The starting design is a 121-residue nanobody that sits across strand, loop and helix residues of translation initiation factor 1A from Thermoproteaceae. All structures and binding effects described here are computed, not measured.

Target sequence: MARLRIINFYRSAYCSAMSEFRLPGEGEILGKVIEMLGDGRFKVICADGQIRVARLPGRLRRRLWLKAGDYVIVALWDFDREKGDIVHKYEKRDVEELKRRGFAEAIEALDSYA

Starting nanobody, numbered sequentially rather than by an antibody scheme: QVQLVESGGGLVQAGGSLRLSCAASGFTFRQIAMTWYRQAPGKEREWVAAIWIKNDSTHYADSVKGRFTISRDNAKNTVYLQMNSLKPEDTAVYYCNVIAPDEDKTVYQYWGQGTQVTVSA

Co-folded model of the target and the binder:
């Protein structure tokens, strides 16, 4: 439908311009990868001091390469807050912006062993 | 080698208070965080509170916020959990947990033996 395409074009273009830097939202937490467990699962130390097993969903496995030391966003599972899905990876250059966006204390804590 | 020794558990009436201690020794490398977990009978172990060694920032499970306070004494390498306004639902074995790297730079969790907390109605 041509009318639906026009609506989607405006929303997509506008959303891209307004959301240039991903931050953890509700139900999400900043973490640092500490171990690859295989089969798309990772051990992550999170900003609340909890170590969680997080999985990288299939839709992201082809696009995200994770290693120990990477900063990530973990979306916590509603039924088991000790687990979650990795939904975003920060590049090394993103860490300073993360600090400026209110995550300086969390980054300081997560950097305590690297 | 590494030892974590919990103390301070016991039997207390609802509304009462207890203070748990965990003395850590034998770590070769710097600790990252000291934490408390608990496990009630028939339930999975759950995280309760953490304190980061580098900046002393603290974090709590929602179920204990405002009632429990985690703190530590650097000189004694000891972490504390002050538990106020205790409820029967707080009945559990409480475990000290320390997060630290070892010589291969892998990060491990080290566990104490646990101390029983029983809160009577």
């Amino acid at each position: 439908m041509a009318r639906l395409r026009i609506i989607n074009f405006y929303r997509s273009a506008y959303c891209s311009a307004m959301s240039e830097f991903r931050l953890p939202g509700e139900g999400e937490i900043l973490g640092k990868v500490i171990e690859m467990l295989g089969d798309g699962r990772f051990k992550v130390i999170c900003a609340d001091g909890q170590i969680r097993v997080a999985r990288l969903p299939g839709r992201l496995r082809r696009r995200l390469w994770l290693k120990a030391g990477d900063y990530v966003i973990v979306a916590l599972w509603d039924f088991d807050r000790e687990k979650g899905d990795i939904v975003h990876k920060y590049e090394k250059r993103d860490v300073e912006e993360l600090k400026r966006r209110g995550f300086a204390e969390a980054i300081e804590a997560l950097d305590s062993y690297a | 080698q590494v030892q974590l020794v919990e103390s301070g558990g016991g039997l207390v009436q609802a509304g009462g208070s207890l203070r748990l201690s965990c003395a850590a020794s034998g770590f070769t490398f710097r600790q990252i965080a000291m934490t408390w977990y608990r496990q009630a009978p028939g339930k999975e172990r759950e995280w309760v509170a953490a304190i980061w060694i580098k900046n002393d920032s603290t974090h709590y499970a929602d179920s204990v916020k405002g009632r429990f306070t985690i703190s530590r004494d650097n000189a004694k390498n000891t972490v504390y959990l002050q538990m106020n306004s205790l409820k029967p639902e707080d009945t559990a074995v409480y475990y000290c947990n320390v997060i630290a790297p070892d010589e291969d730079k892998t990060v491990y969790q080290y566990w104490g033996q646990g101390t029983q907390v029983t809160v009577s109605a």

In CDR2, W52 lies against target I45, A47, G49, A109 and L110 and hydrogen-bonds to the A47 backbone. Binder K54, N55 and S57 line the target helix at E105, E108 and S112, while H59 and framework W47 meet target D48. CDR1 and CDR3 reach nonpolar side chains nearby. Each candidate is made from the best design so far, called the template.

The first candidate carries I99T in CDR3, where isoleucine rests on target I45 and I51. For this variant, binding probably deteriorates sharply. No reliable pose emerges, but threonine is likely too small and polar for these aliphatic strand residues.

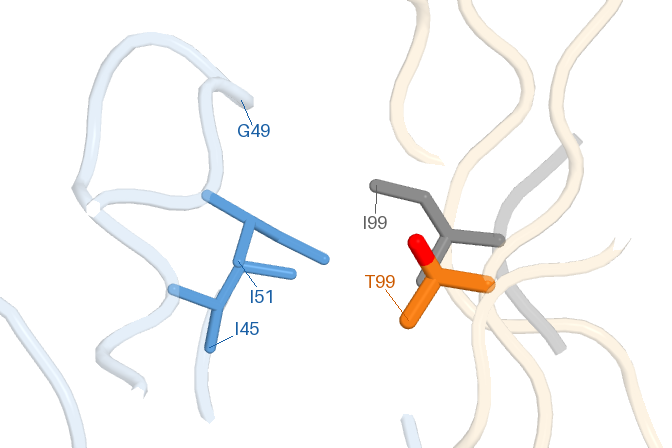
I99T beside target I45, G49 and I51, with the old side chain in gray, the new one in orange and target residues in blue. Here and below, any dashes link polar atoms that lie close in one sampled model; some don't hold up in repeat predictions, and the text doesn't count them.

I32V/A50R/N55S/I99E replaces residues that touch target Y113, G49, E105 and E108, and I45 and I51, respectively. Predicted affinity after these mutations is greatly reduced. The binder cannot be placed with confidence. Burying charge at position 50 or 99 is a plausible cause, although no mutation is isolated.

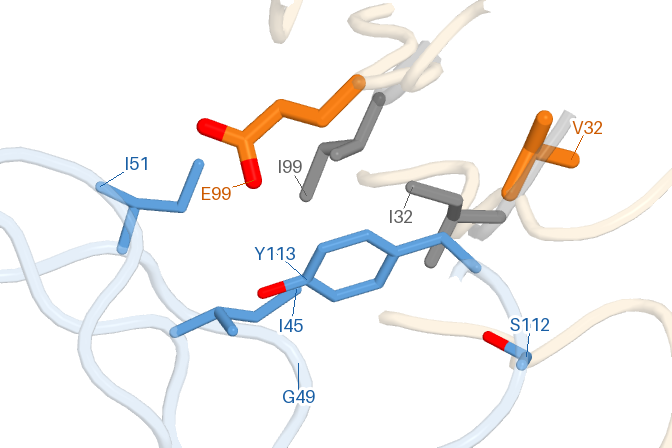
I99E and I32V, overlaid on the template pose, with target I45, G49, I51, S112 and Y113.

T35I alters a CDR1 residue that only grazes target G49. For modelled binding, it is strongly detrimental. With no dependable pose to inspect, one inference is that the larger isoleucine lacks room.

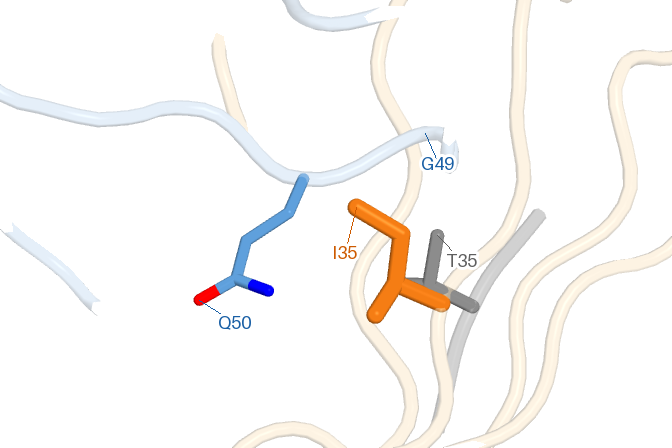
T35I, overlaid on the template pose, near target G49 and Q50.

K54V replaces a CDR2 lysine lying along target E108 and S112. Applied to this binder, it is predicted to be beneficial, and the candidate becomes the template. Valine keeps those contacts and adds target A109. A compact nonpolar group seems to suit this helix face better than a flexible lysine, which forms no salt bridge with E108.

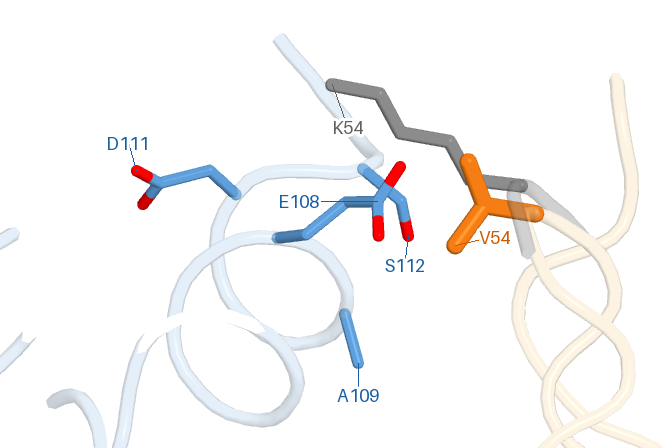
K54V with target E108, A109, D111 and S112.

A50W enlarges a CDR2 alanine that sits against target G49. Swapped into the template, it is expected to impair binding severely. The complex has no well-defined pose. Glycine permits a very close approach, which probably leaves no space for tryptophan, or for the earlier arginine.

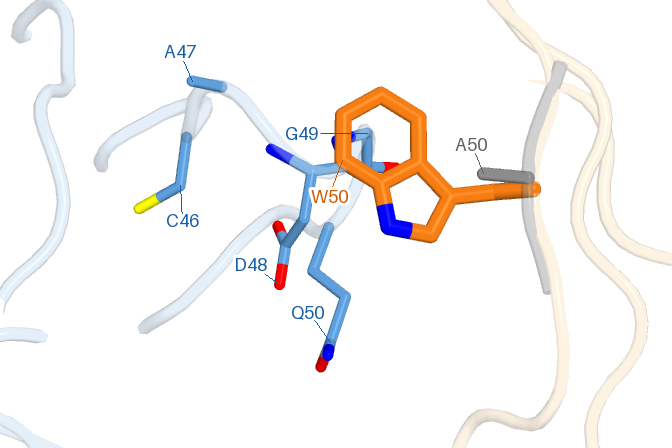
A50W, overlaid on the template pose, with target C46 through Q50.

I32V, now alone, shortens the CDR1 residue that touches target Y113. For this variant, binding probably deteriorates markedly. No trustworthy pose is available to explain so large an effect from one carbon, though valine may fall short of the target helix.

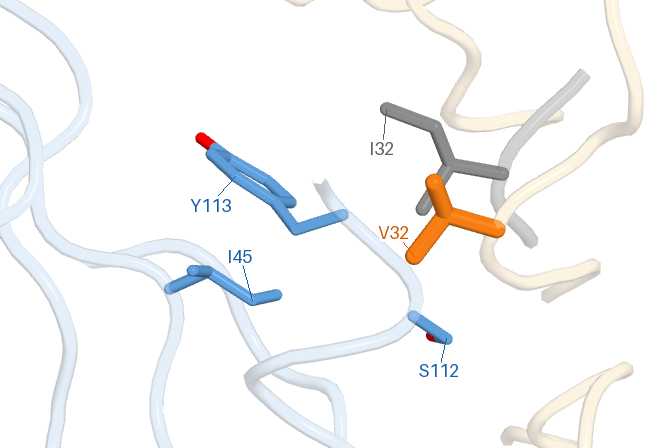
I32V with target I45, S112 and Y113.

P101V changes a CDR3 proline that has no stable contact with the target. Computed affinity after this mutation is greatly improved, and it joins K54V in the template. V101 meets target Y113 and the pose shifts, leaving binder I32 against target S112. The gain may come from nonpolar contact with the tyrosine ring, from releasing proline's constraint on the loop, or from both.

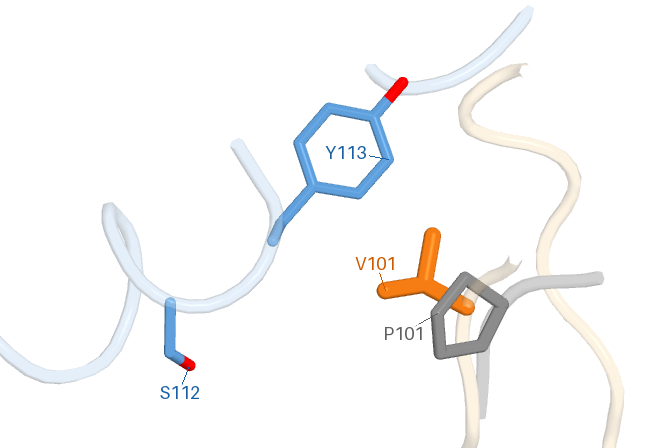
P101V with target S112 and Y113.

I32T replaces the isoleucine that now rests on target S112. For predicted binding, it is highly detrimental. Threonine still touches S112, so the contacts do not explain the loss. Together with I32V, it suggests that this position needs a longer nonpolar side chain.

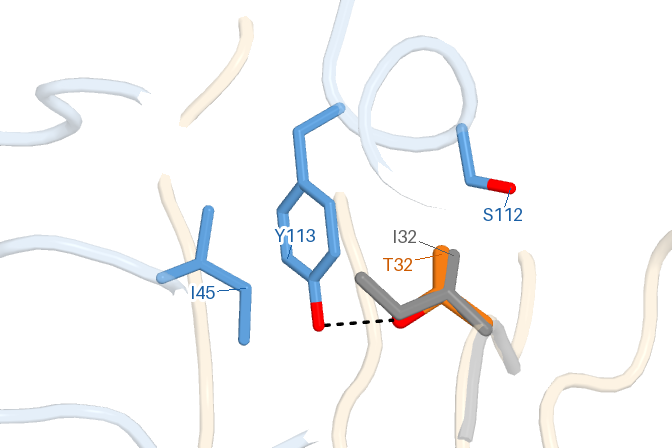
I32T with target I45, S112 and Y113.

I32Q/T35L/W52L/N55G alters the residues beside target S112 and G49, the tryptophan spanning strand and helix, and the asparagine that hydrogen-bonds to target E108 and the E105 backbone. Applied together, these mutations are predicted to be very detrimental. No credible pose results. The side-chain hydrogen bonds of W52 and N55 cannot survive such replacements, but their share of the loss is unknown.

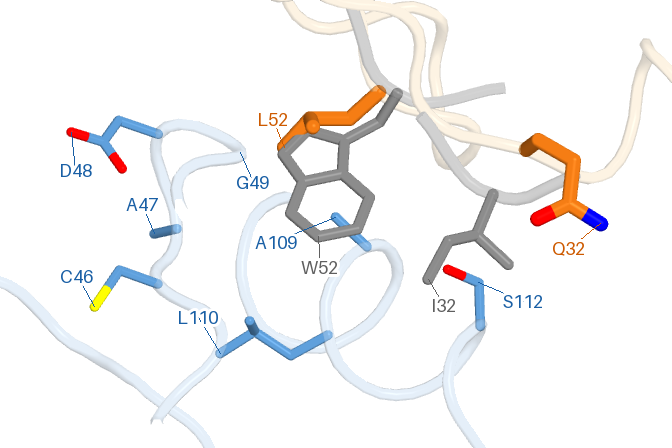
W52L and I32Q, overlaid on the template pose, with target C46 through G49, A109, L110 and S112.

T35A trims the threonine at the edge of target G49. In the template, this change leaves modelled binding about the same and is not retained. Alanine makes no lasting contact. Threonine thus appears to contribute little, and the earlier isoleucine and leucine candidates are consistent with a limit on size.

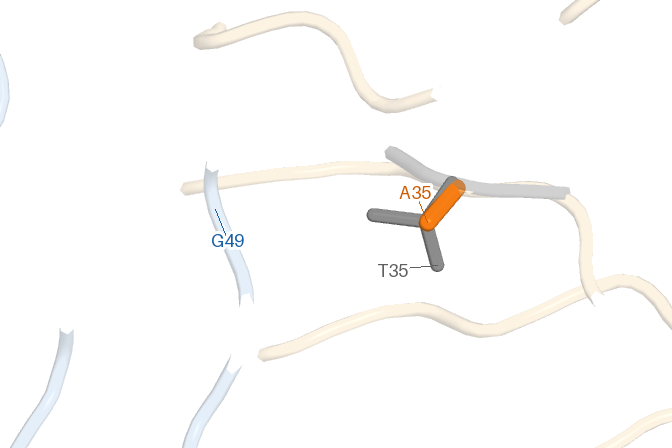
T35A near target G49.

Q31I/I32L/A33V/K105R spans CDR1 and CDR3. Binder Q31 and A33 have no consistent partners, while I32 touches target S112 and K105 touches target Y113. For this variant, binding probably improves, and the whole set enters the template. L32 reaches both S112 and Y113, V33 meets target G49, and R105 covers target Y113 and A114, while I31 stays unengaged. Fuller packing is the likely benefit, though no single mutation can be credited.

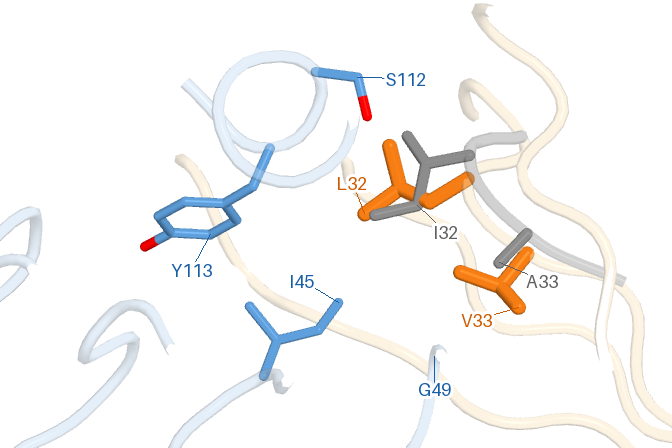
I32L and A33V with target I45, G49, S112 and Y113.

The next candidate is R30Y/L32V/S57G/R105K. In the template, R30 hydrogen-bonds to the target S112 backbone and S57 to target E105, while L32 and R105 flank target Y113. Expected affinity after these mutations is much reduced. The pose shifts, Y30 and G57 make no stable contact, and binder H59 loses its packing against target A47. V32 moves to target D48 and G49. K105 forms a salt bridge with target D48 and a hydrogen bond with Q50, but approaches the like-charged target R52. These interactions apparently fail to replace the hold on the helix.

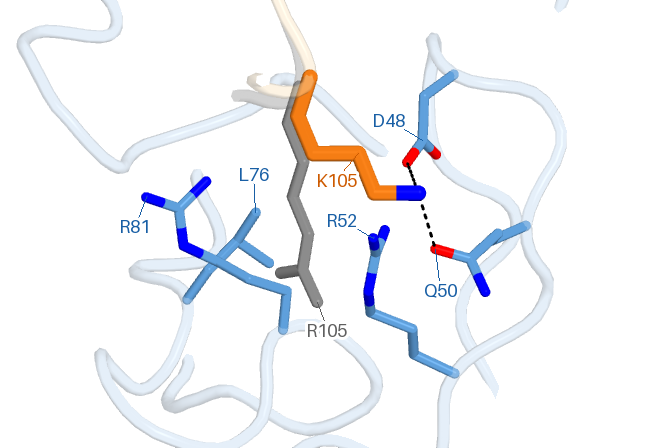
R105K, with the template overlaid on the new pose, among target D48, Q50, R52, L76 and R81.

W52S removes the indole that contacts target I45, A47, G49, A109 and L110. For computed binding, it is severely detrimental. The binder finds no convincing pose, presumably because serine can neither fill this nonpolar site nor reach the A47 backbone.

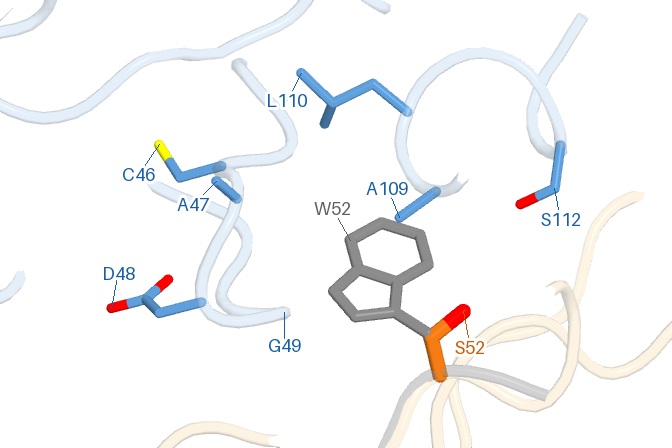
W52S, overlaid on the template pose, with target C46 through G49, A109, L110 and S112.

V33T/A50N/S57H/V107W affects every CDR. Beforehand, V33 touches target G49, A50 brushes target D48, S57 hydrogen-bonds to target E105, and V107 lies against target I34 and Y113. Applied to this binder, the set is predicted to be strongly detrimental. W107 adds target I45 and I51, N50 presses on D48, and H57 gains target A106 but lacks the hydrogen bond. T33 only skims G49, while binder L32 and R105 lose target S112 and A114, respectively. The added bulk may displace better-fitting contacts, although the cause is not isolated.

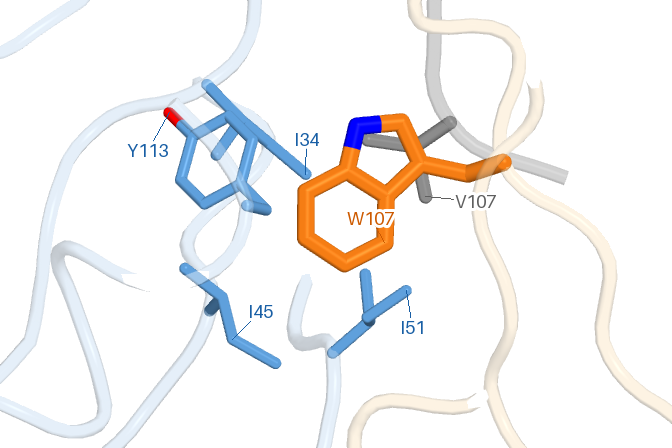
V107W with target I34, I45, I51 and Y113.

R30K/V33A/W52F/V54K changes the central tryptophan, the valine on target G49, and R30 and V54, which both meet target S112. Swapped into the template, the set is expected to impair binding greatly. K30 keeps the backbone hydrogen bond and adds target Y113, K54 touches target E108 and bonds to the D111 backbone, and binder N55 gains target A109. However, F52 loses target I45 and the A47 hydrogen bond, and A33 disengages. Binder L32 also leaves Y113, N55 loses its bond to E108, and H59 no longer packs against A47. Phenylalanine's smaller ring and missing donor may contribute, as may the reversal of K54V.

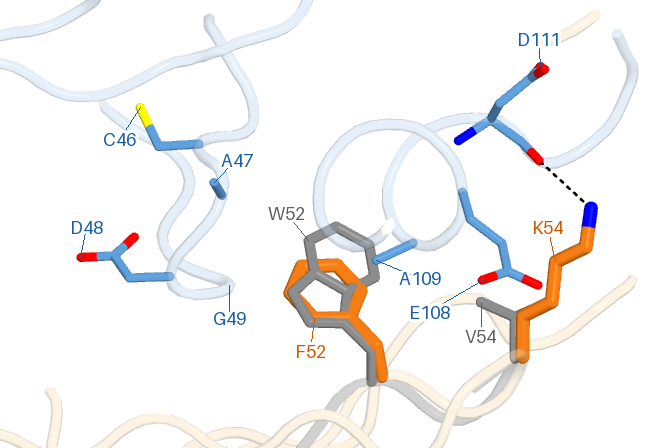
W52F and V54K with target C46 through G49, E108, A109 and D111.

R105K alone exchanges the CDR3 arginine lying on target Y113 and A114. For this variant, binding probably persists essentially unchanged, and the template keeps arginine. Lysine makes the same contacts, so either long side chain seems adequate. The earlier outcomes involving this position therefore likely stem from the accompanying mutations.

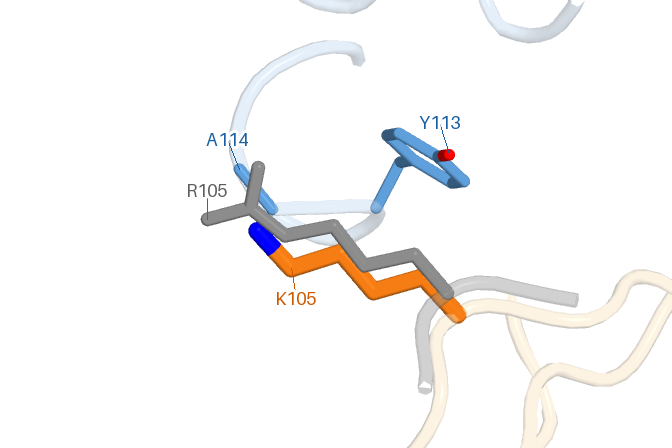
R105K with target Y113 and A114.

The best design overall carries Q31I/I32L/A33V/K54V/P101V/K105R. Its interface is modelled with confidence, and it is predicted to bind far better than the starting nanobody.

Final sequence: QVQLVESGGGLVQAGGSLRLSCAASGFTFRILVMTWYRQAPGKEREWVAAIWIVNDSTHYADSVKGRFTISRDNAKNTVYLQMNSLKPEDTAVYYCNVIAVDEDRTVYQYWGQGTQVTVSA

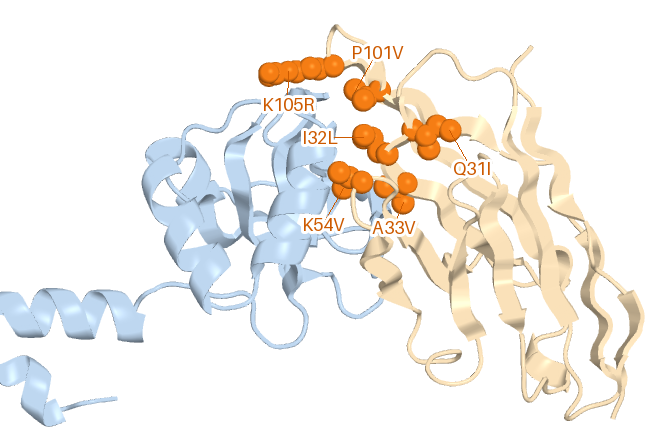
The final complex, with the target in pale blue, the binder in pale orange and side chains that differ from the start as orange spheres.

Against this target, the predictions favor a binder anchored by W52, whose indole links the strand and helix surfaces and bonds to the target A47 backbone. They favor aliphatic side chains around it: isoleucine at 99 against target I51, valine at 54 on the helix, and valine at 101 with leucine or isoleucine at 32 near target S112 and Y113. Binder V33 and V107 complete the packing, and R30, N55, S57 and H59 supply hydrogen bonds, although none of these is tested alone. Binder position 105 accepts lysine or arginine, and position 35 threonine or alanine. The predictions disfavor bulk at binder positions 35 and 50 near target G49, shorter or polar residues at 32 and 99, and replacement of W52. New contacts gained at the expense of this arrangement do not improve predicted binding.